# Designing a minibinder against a transglutaminase domain protein

Our target is a transglutaminase domain protein from Rhodobacterales: MNGLAPEQRAAPAATNVLDIQHPEVRTAAEQALEDGAEDDTAKAVAFNYAVRDGISYEVFGTGLPETDLKASSILKARRGFCLHKAILFAALCRSQGIPCRMAAARVRNHISSPNLTKLAGGDVFLHWFNQVWLQGRWIKAAPVFNRLLCRIYRIPPLEFDGTGDAFVQGHAAGQEMQYLDAPVLFEAPQADQLVRHVASHHPLMVPASLRVPRERDTAAL

Our starting binder is this 67-residue sequence: MDEYTEELLAEARDILQKNPDLLYGPDFDDEAREVINEANDEMARNDGEASKEMLRRVLRHFRKFSQ

Every structure here is predicted, and every effect comes from comparing computed interfaces rather than from measurement.

## The polar contacts of helices 1 and 3

We begin with E6→D, R33→D and N37→L in the binder: likely a poorer binder than the starting sequence, which remains our baseline. The shorter D6 loses the salt bridge to target R154, and leucine cannot make N37's hydrogen bond to target S56. Binder position 33 sits between opposite charges, so reversing it gains a salt bridge to target R79 but puts an acid beside target E58.

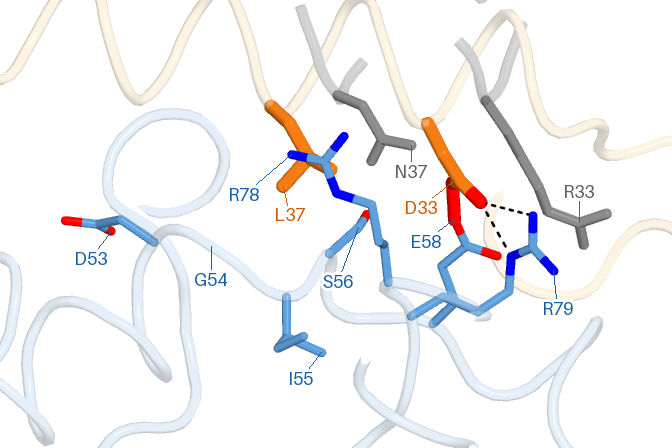
Binder R33→D and N37→L near target S56, E58, R78 and R79, with old side chains gray, new ones orange and target residues blue. Here and below, any dashes link polar atoms that lie close in one sampled model; only those that persist from model to model count as bonds in the text.

Our calculations indicate that R13→Y, N40→T and E49→R together disfavor complex formation. On helix 1, the tyrosine lies against target Y153 and R154 but lacks the arginine's hydrogen bond to the backbone of target I152. On helix 3, T40 gives up the bond to target S56, and in the following loop R49 finds no lasting partner. The missing hydrogen bonds may be the cost.

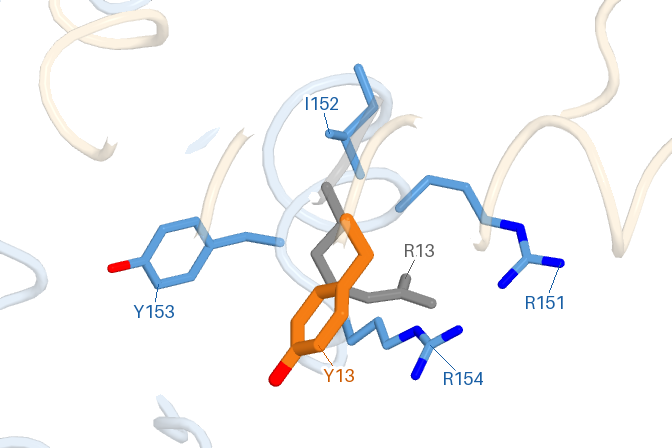
Binder R13→Y beside target I152, Y153 and R154.

In the design with L9→I, G25→T and A39→P, predicted recognition of the target is far poorer than in the baseline. Binder residue 9 shifts from target R151 to R154, and T25 meets target F60, while binder Y24 loses its backbone hydrogen bond to that residue. A39 hardly reaches the target, but proline has no backbone NH and may distort helix 3.

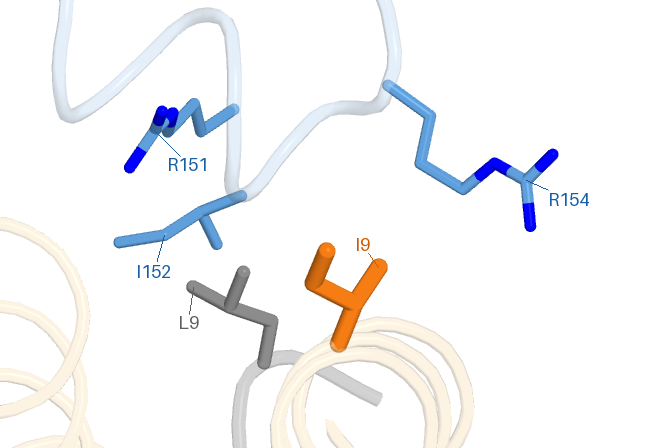
Binder L9→I near target R151, I152 and R154.

Applying G25→E, R33→A and L55→I yields what we expect to be a looser binder. E25 rests against target F60, and I55 on helix 4 loses a marginal contact with target L148. Alanine at binder position 33 removes both the salt bridge to target E58 and the contact with target R79, a plausible source of the decline.

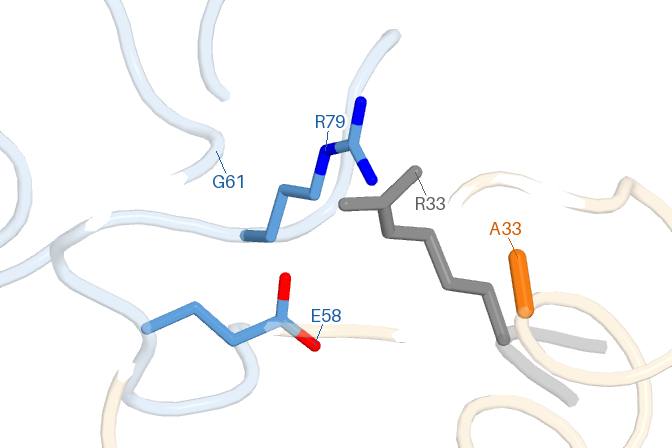
Binder R33→A near target E58, G61 and R79.

## Helix 2 and its neighbors

If the binder undergoes P20→N and D41→Y, its complex is predicted to form less readily. The proline ring on helix 2 fits against target S113 and P114, whereas asparagine only grazes S113. The tyrosine forfeits D41's salt bridge to target R78. Binder Y24 also loses its packing along target I111 to S113, so several losses could contribute.

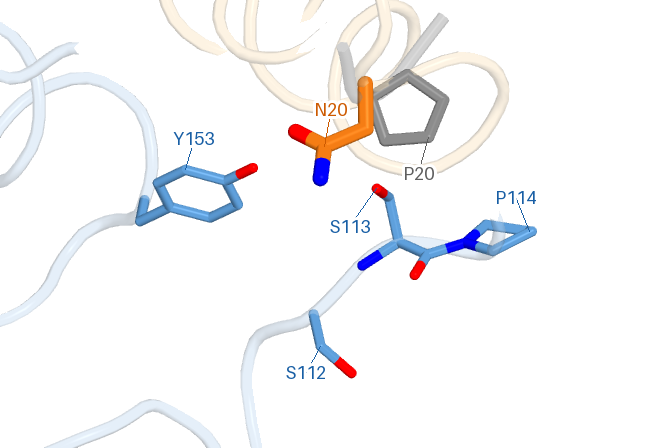
Binder P20→N beside target S112, S113 and P114.

For D21→T with F62→E, the prediction reads strongly affinity-reducing. In the baseline, binder D21 hydrogen-bonds to target S113 and N115, and F62 on helix 4 covers target I152. The variant cannot be placed reliably on the target, so we have no new contacts to inspect. A charge in place of that hydrophobic ring could upset either the interface or the binder's fold.

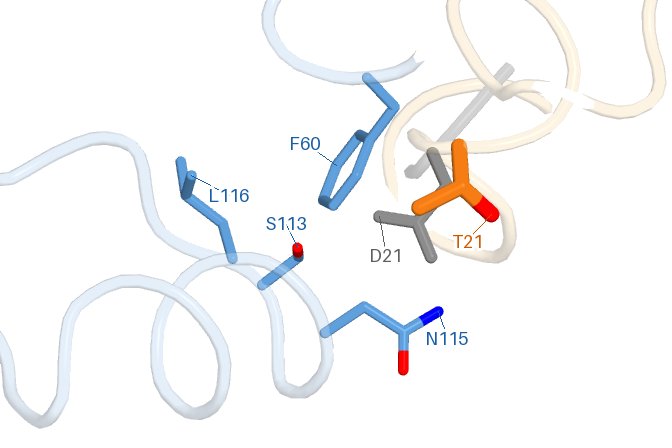
Binder D21→T near target F60, S113 and N115.

Now take D21→G and I36→L: likely on par with the baseline, which stays. Glycine gives up the hydrogen bonds to target S113 and N115, while binder residue 36 still just brushes target S56 and L148. So D21's bonds appear dispensable here, which points suspicion toward F62→E in the previous design without proving it responsible.

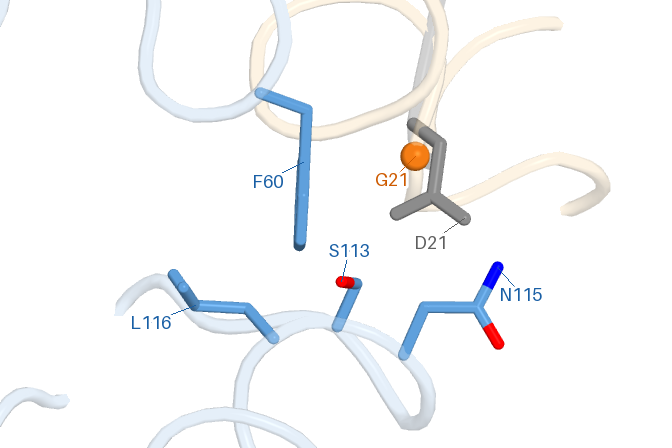
Binder D21→G near target S113, N115 and L116.

By our calculations, L23→W with R33→Y is about neutral toward complex formation, and neither is kept. Tryptophan retains leucine's contacts with target L149 and Y153 and extends to I111, F145 and I155. Binder Y33 replaces the salt bridge to target E58 with a hydrogen bond. Either the extra packing adds little, or losses elsewhere offset it.

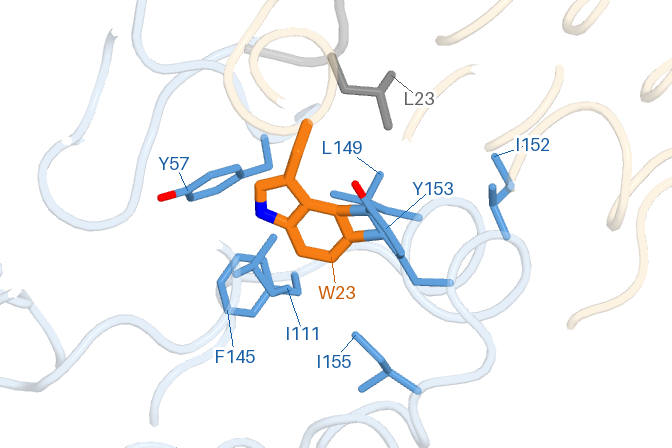
Binder L23→W among target I111, F145, L149, Y153 and I155.

With Y24→I, N37→E and D41→W, modelled recognition falls far below the baseline. Isoleucine stays against target Y57, V59 and F60 but loses the tyrosine's hydrogen bonds to the backbone of target I111 and S112. On helix 3, E37 takes over the salt bridge to target R78, W41 has no stable contact, and neither residue 37 nor N40 bonds to target S56. This design alone cannot tell us which change matters.

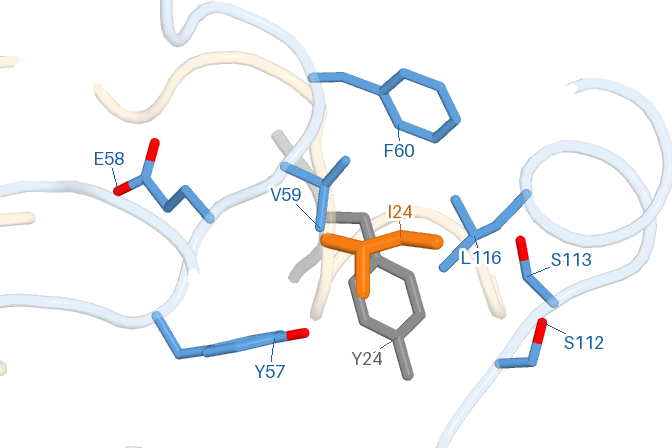
Binder Y24→I among target Y57, V59, F60 and L116.

Y24→F, R33→K and V58→A yield a binder predicted to be roughly equivalent to the baseline, so we still hold the starting sequence. Phenylalanine keeps the tyrosine's packing and adds target L116, suggesting that hydrophobic bulk matters more here than the hydroxyl. Binder K33 loses the salt bridge to target E58 but makes a backbone hydrogen bond with target R79. Binder A58, like the valine, makes no lasting contact.

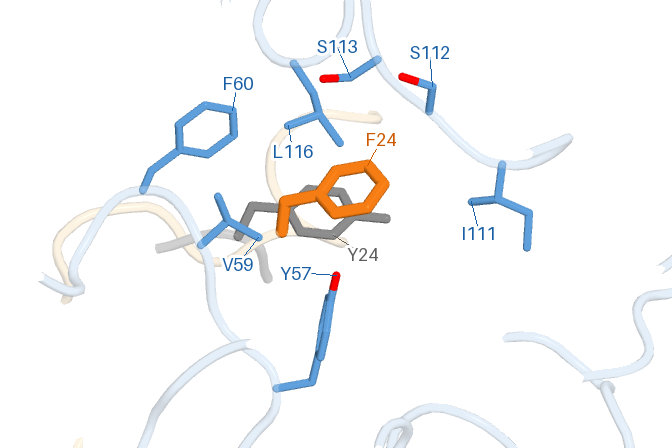
Binder Y24→F among target Y57, V59, F60 and I111.

If we make E6→D, Y24→I and F62→Y, the complex is expected to form more readily, and this design becomes the baseline. Binder I24 nestles among target Y57, V59, F60, I111 and L116. In the adjoining binder loop, G25 takes over the backbone hydrogen bond to target F60, and D27 meets target G61. Binder Y62 still covers target I152, while D6 loses the salt bridge to target R154. Notice that E6→D and Y24→I have each appeared in a poorer design: a group's outcome is no verdict on each member.

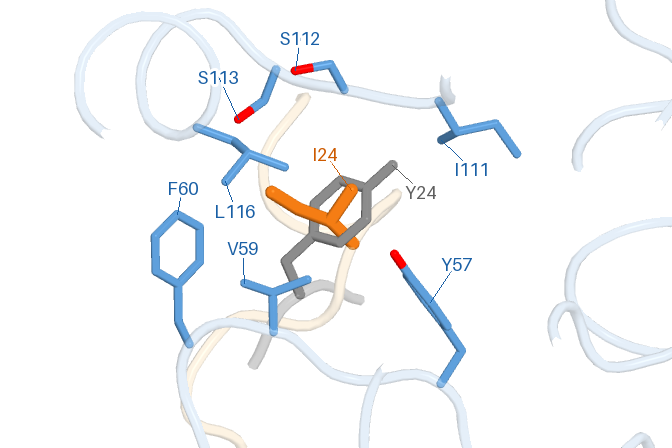
Binder Y24→I among target Y57, V59, F60, I111 and L116.

## The surface around target Y153 and R154

The computed verdict on A10→D with R13→H is affinity-enhancing, and both join the baseline. On helix 1, D10 makes a salt bridge to target R154 where alanine has no partner. H13 stays against R154 and restores the hydrogen bond to the backbone of target I152, which the previous baseline lacks. Supplying an acid while removing a nearby positive charge plausibly suits the target's arginine on both counts.

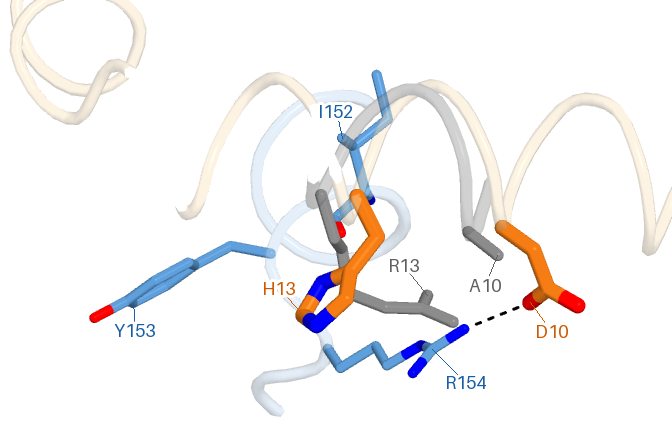
Binder A10→D and R13→H beside target I152, Y153 and R154.

Next come L23→S and N37→S: likely level with the baseline, and not carried forward. Binder S23 keeps target Y153 but no longer reaches I111 or L149. Binder S37 has no hydrogen bond to target S56 and only skims R78. Binder V58 gains a contact with target L148, but the contacts do not really explain why these losses are tolerated.

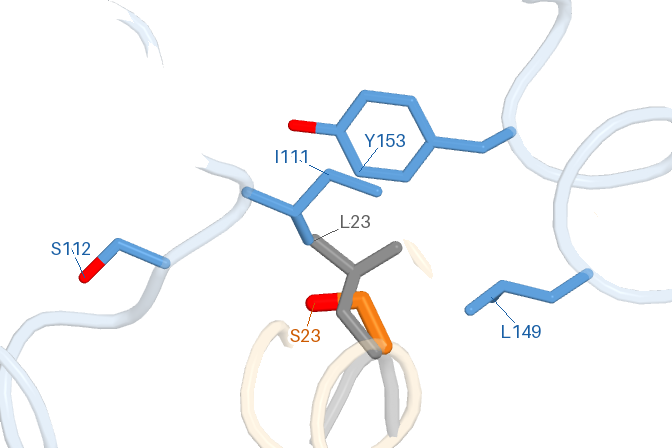
Binder L23→S near target I111, L149 and Y153.

The calculations say that H13→E, L23→P and G25→M work against complex formation. E13 trades the hydrogen bond to target I152 for a salt bridge to R154, and M25 spreads over target F60, N115 and L116. But P23 retains only target Y153, and binder L9, A12 and I24 lose their packing against target R151, I152 and F60, respectively. The proline, or the loss of a flexible glycine, may alter how the binder sits.

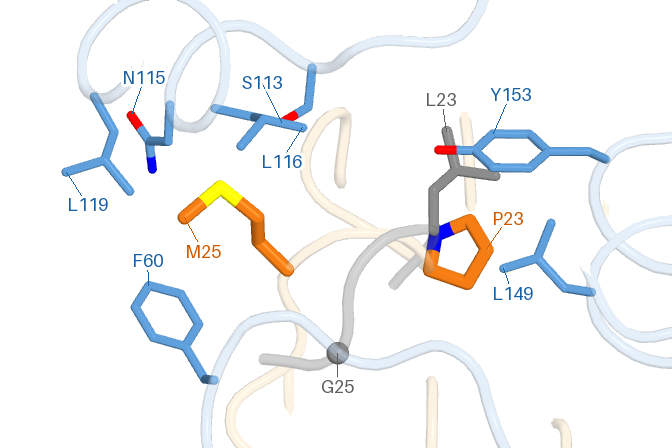
Binder G25→M and L23→P near target F60, N115, L116 and Y153.

## Helix 3 and the loop bearing target R78

In the L9→F, N37→W and R45→K design, predicted recognition improves, giving us a new baseline. F9 adds target I152 to its contact with R151. W37 lies against target R78 and hydrogen-bonds to the backbone of target G54, while K45 has no stable contact. Salt bridges change hands too: target R78 pairs with binder E34 instead of D41, and target R151 with binder D6 instead of E49. Aromatic rings pack well against arginines, which may explain the gain.

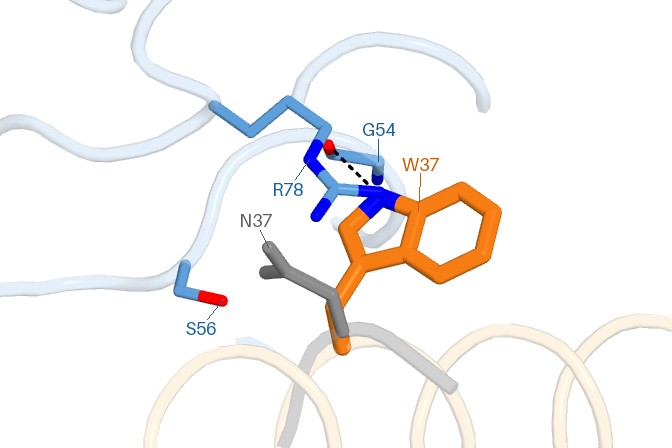
Binder N37→W beside target G54, S56 and R78.

Q17→V, L23→A and N40→E, applied to this binder, yield about the same computed affinity, and the baseline stays. V17 loses a faint contact with target Y153, and A23 keeps Y153 but lets go of target I111. E40 hydrogen-bonds to target S56 instead of the L148 backbone. Binder E34 and W37 lose their polar links while H13 and G25 gain others, so the changes may balance.

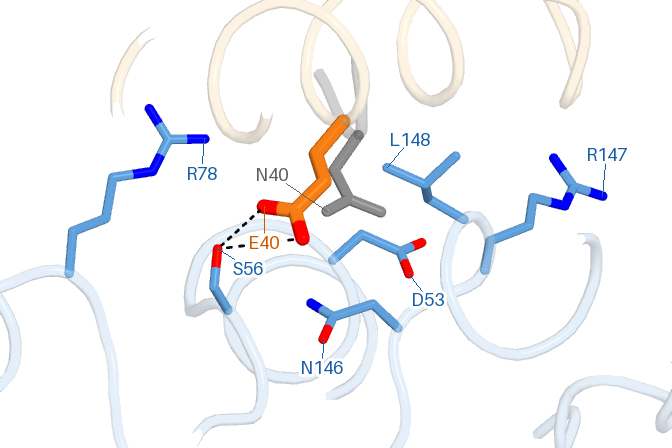
Binder N40→E near target S56, N146 and L148.

If the binder takes on F9→M, R33→P and E34→R, we expect its complex to form far less readily. Methionine loses the contact with target I152. On helix 3, the salt bridges to target E58 and R78 disappear, along with W37's bond to target G54. Proline may bend the helix, and an arginine is a poor partner for target R78.

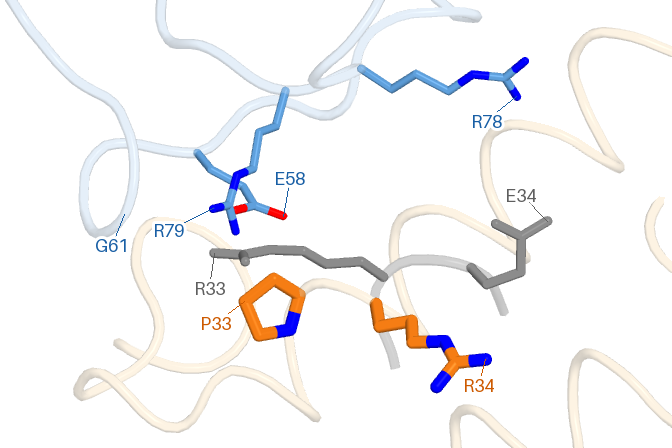
Binder R33→P and E34→R near target E58, R78 and R79.

For D10→A, H13→R and W37→R, the prediction is sharply affinity-reducing. The first two substitutions undo our earlier gain on helix 1, removing the salt bridge to target R154 and returning a positive charge beside it. Binder R37 loses the hydrogen bond to target G54 and sits close to target R78. Repulsion at both sites is a reasonable explanation.

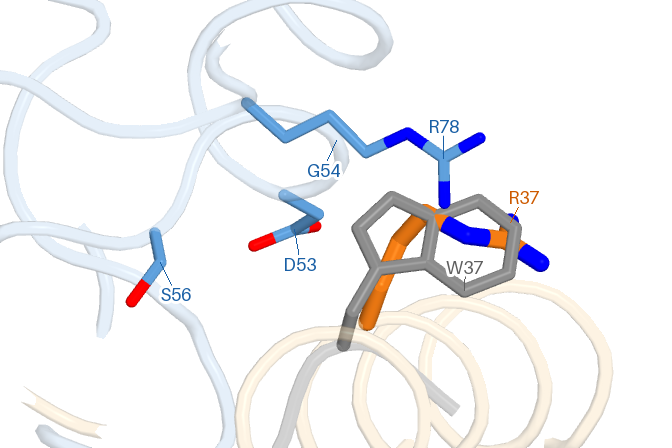
Binder W37→R near target D53, G54, S56 and R78.

## The whole interface

The best design overall carries E6→D, L9→F, A10→D, R13→H, Y24→I, N37→W, R45→K and F62→Y. It is predicted to bind far better than the starting sequence, and its interface is modelled with confidence.

Here is its sequence: MDEYTDELFDEAHDILQKNPDLLIGPDFDDEAREVIWEANDEMAKNDGEASKEMLRRVLRHYRKFSQ

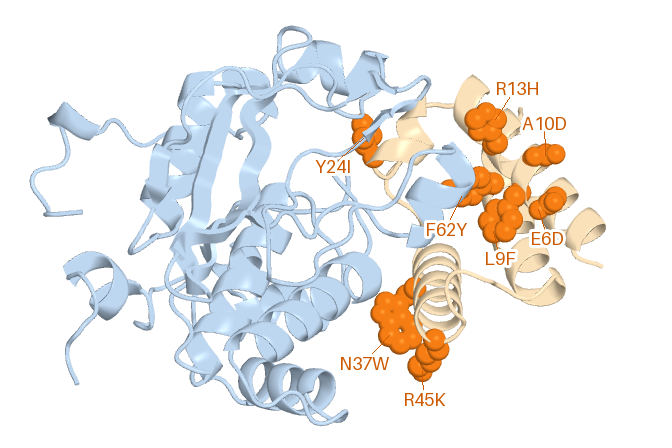
The final complex, with the target pale blue, the binder pale orange and side chains that differ from the start as orange spheres.

So what does this target want? Since the substitutions come in groups, our answer is an inference. Along binder helix 1, the predictions favor acids at 6 and 10 facing target R151 and R154, and histidine rather than arginine at 13. They favor hydrophobic cover for target I152 from binder F9, A12 and L16, together with an aromatic ring at 62.

On helix 2, they favor a hydrophobic side chain at 24, isoleucine in our best design, against target Y57, V59 and F60, with its backbone paired to V59. Binder P20 and G25 are worth keeping, since every design that replaces them fares worse. Binder position 23 accepts both small and large residues, and 21 can do without its hydrogen bonds.

On helix 3, they favor tryptophan at 37 and an acid at 34 around target R78, a long side chain capable of polar contacts at 33, and binder N40 and M43 against target L148. They steer us away from new prolines within helices, a charge at binder position 62, and added positive charge facing target R78 or R154.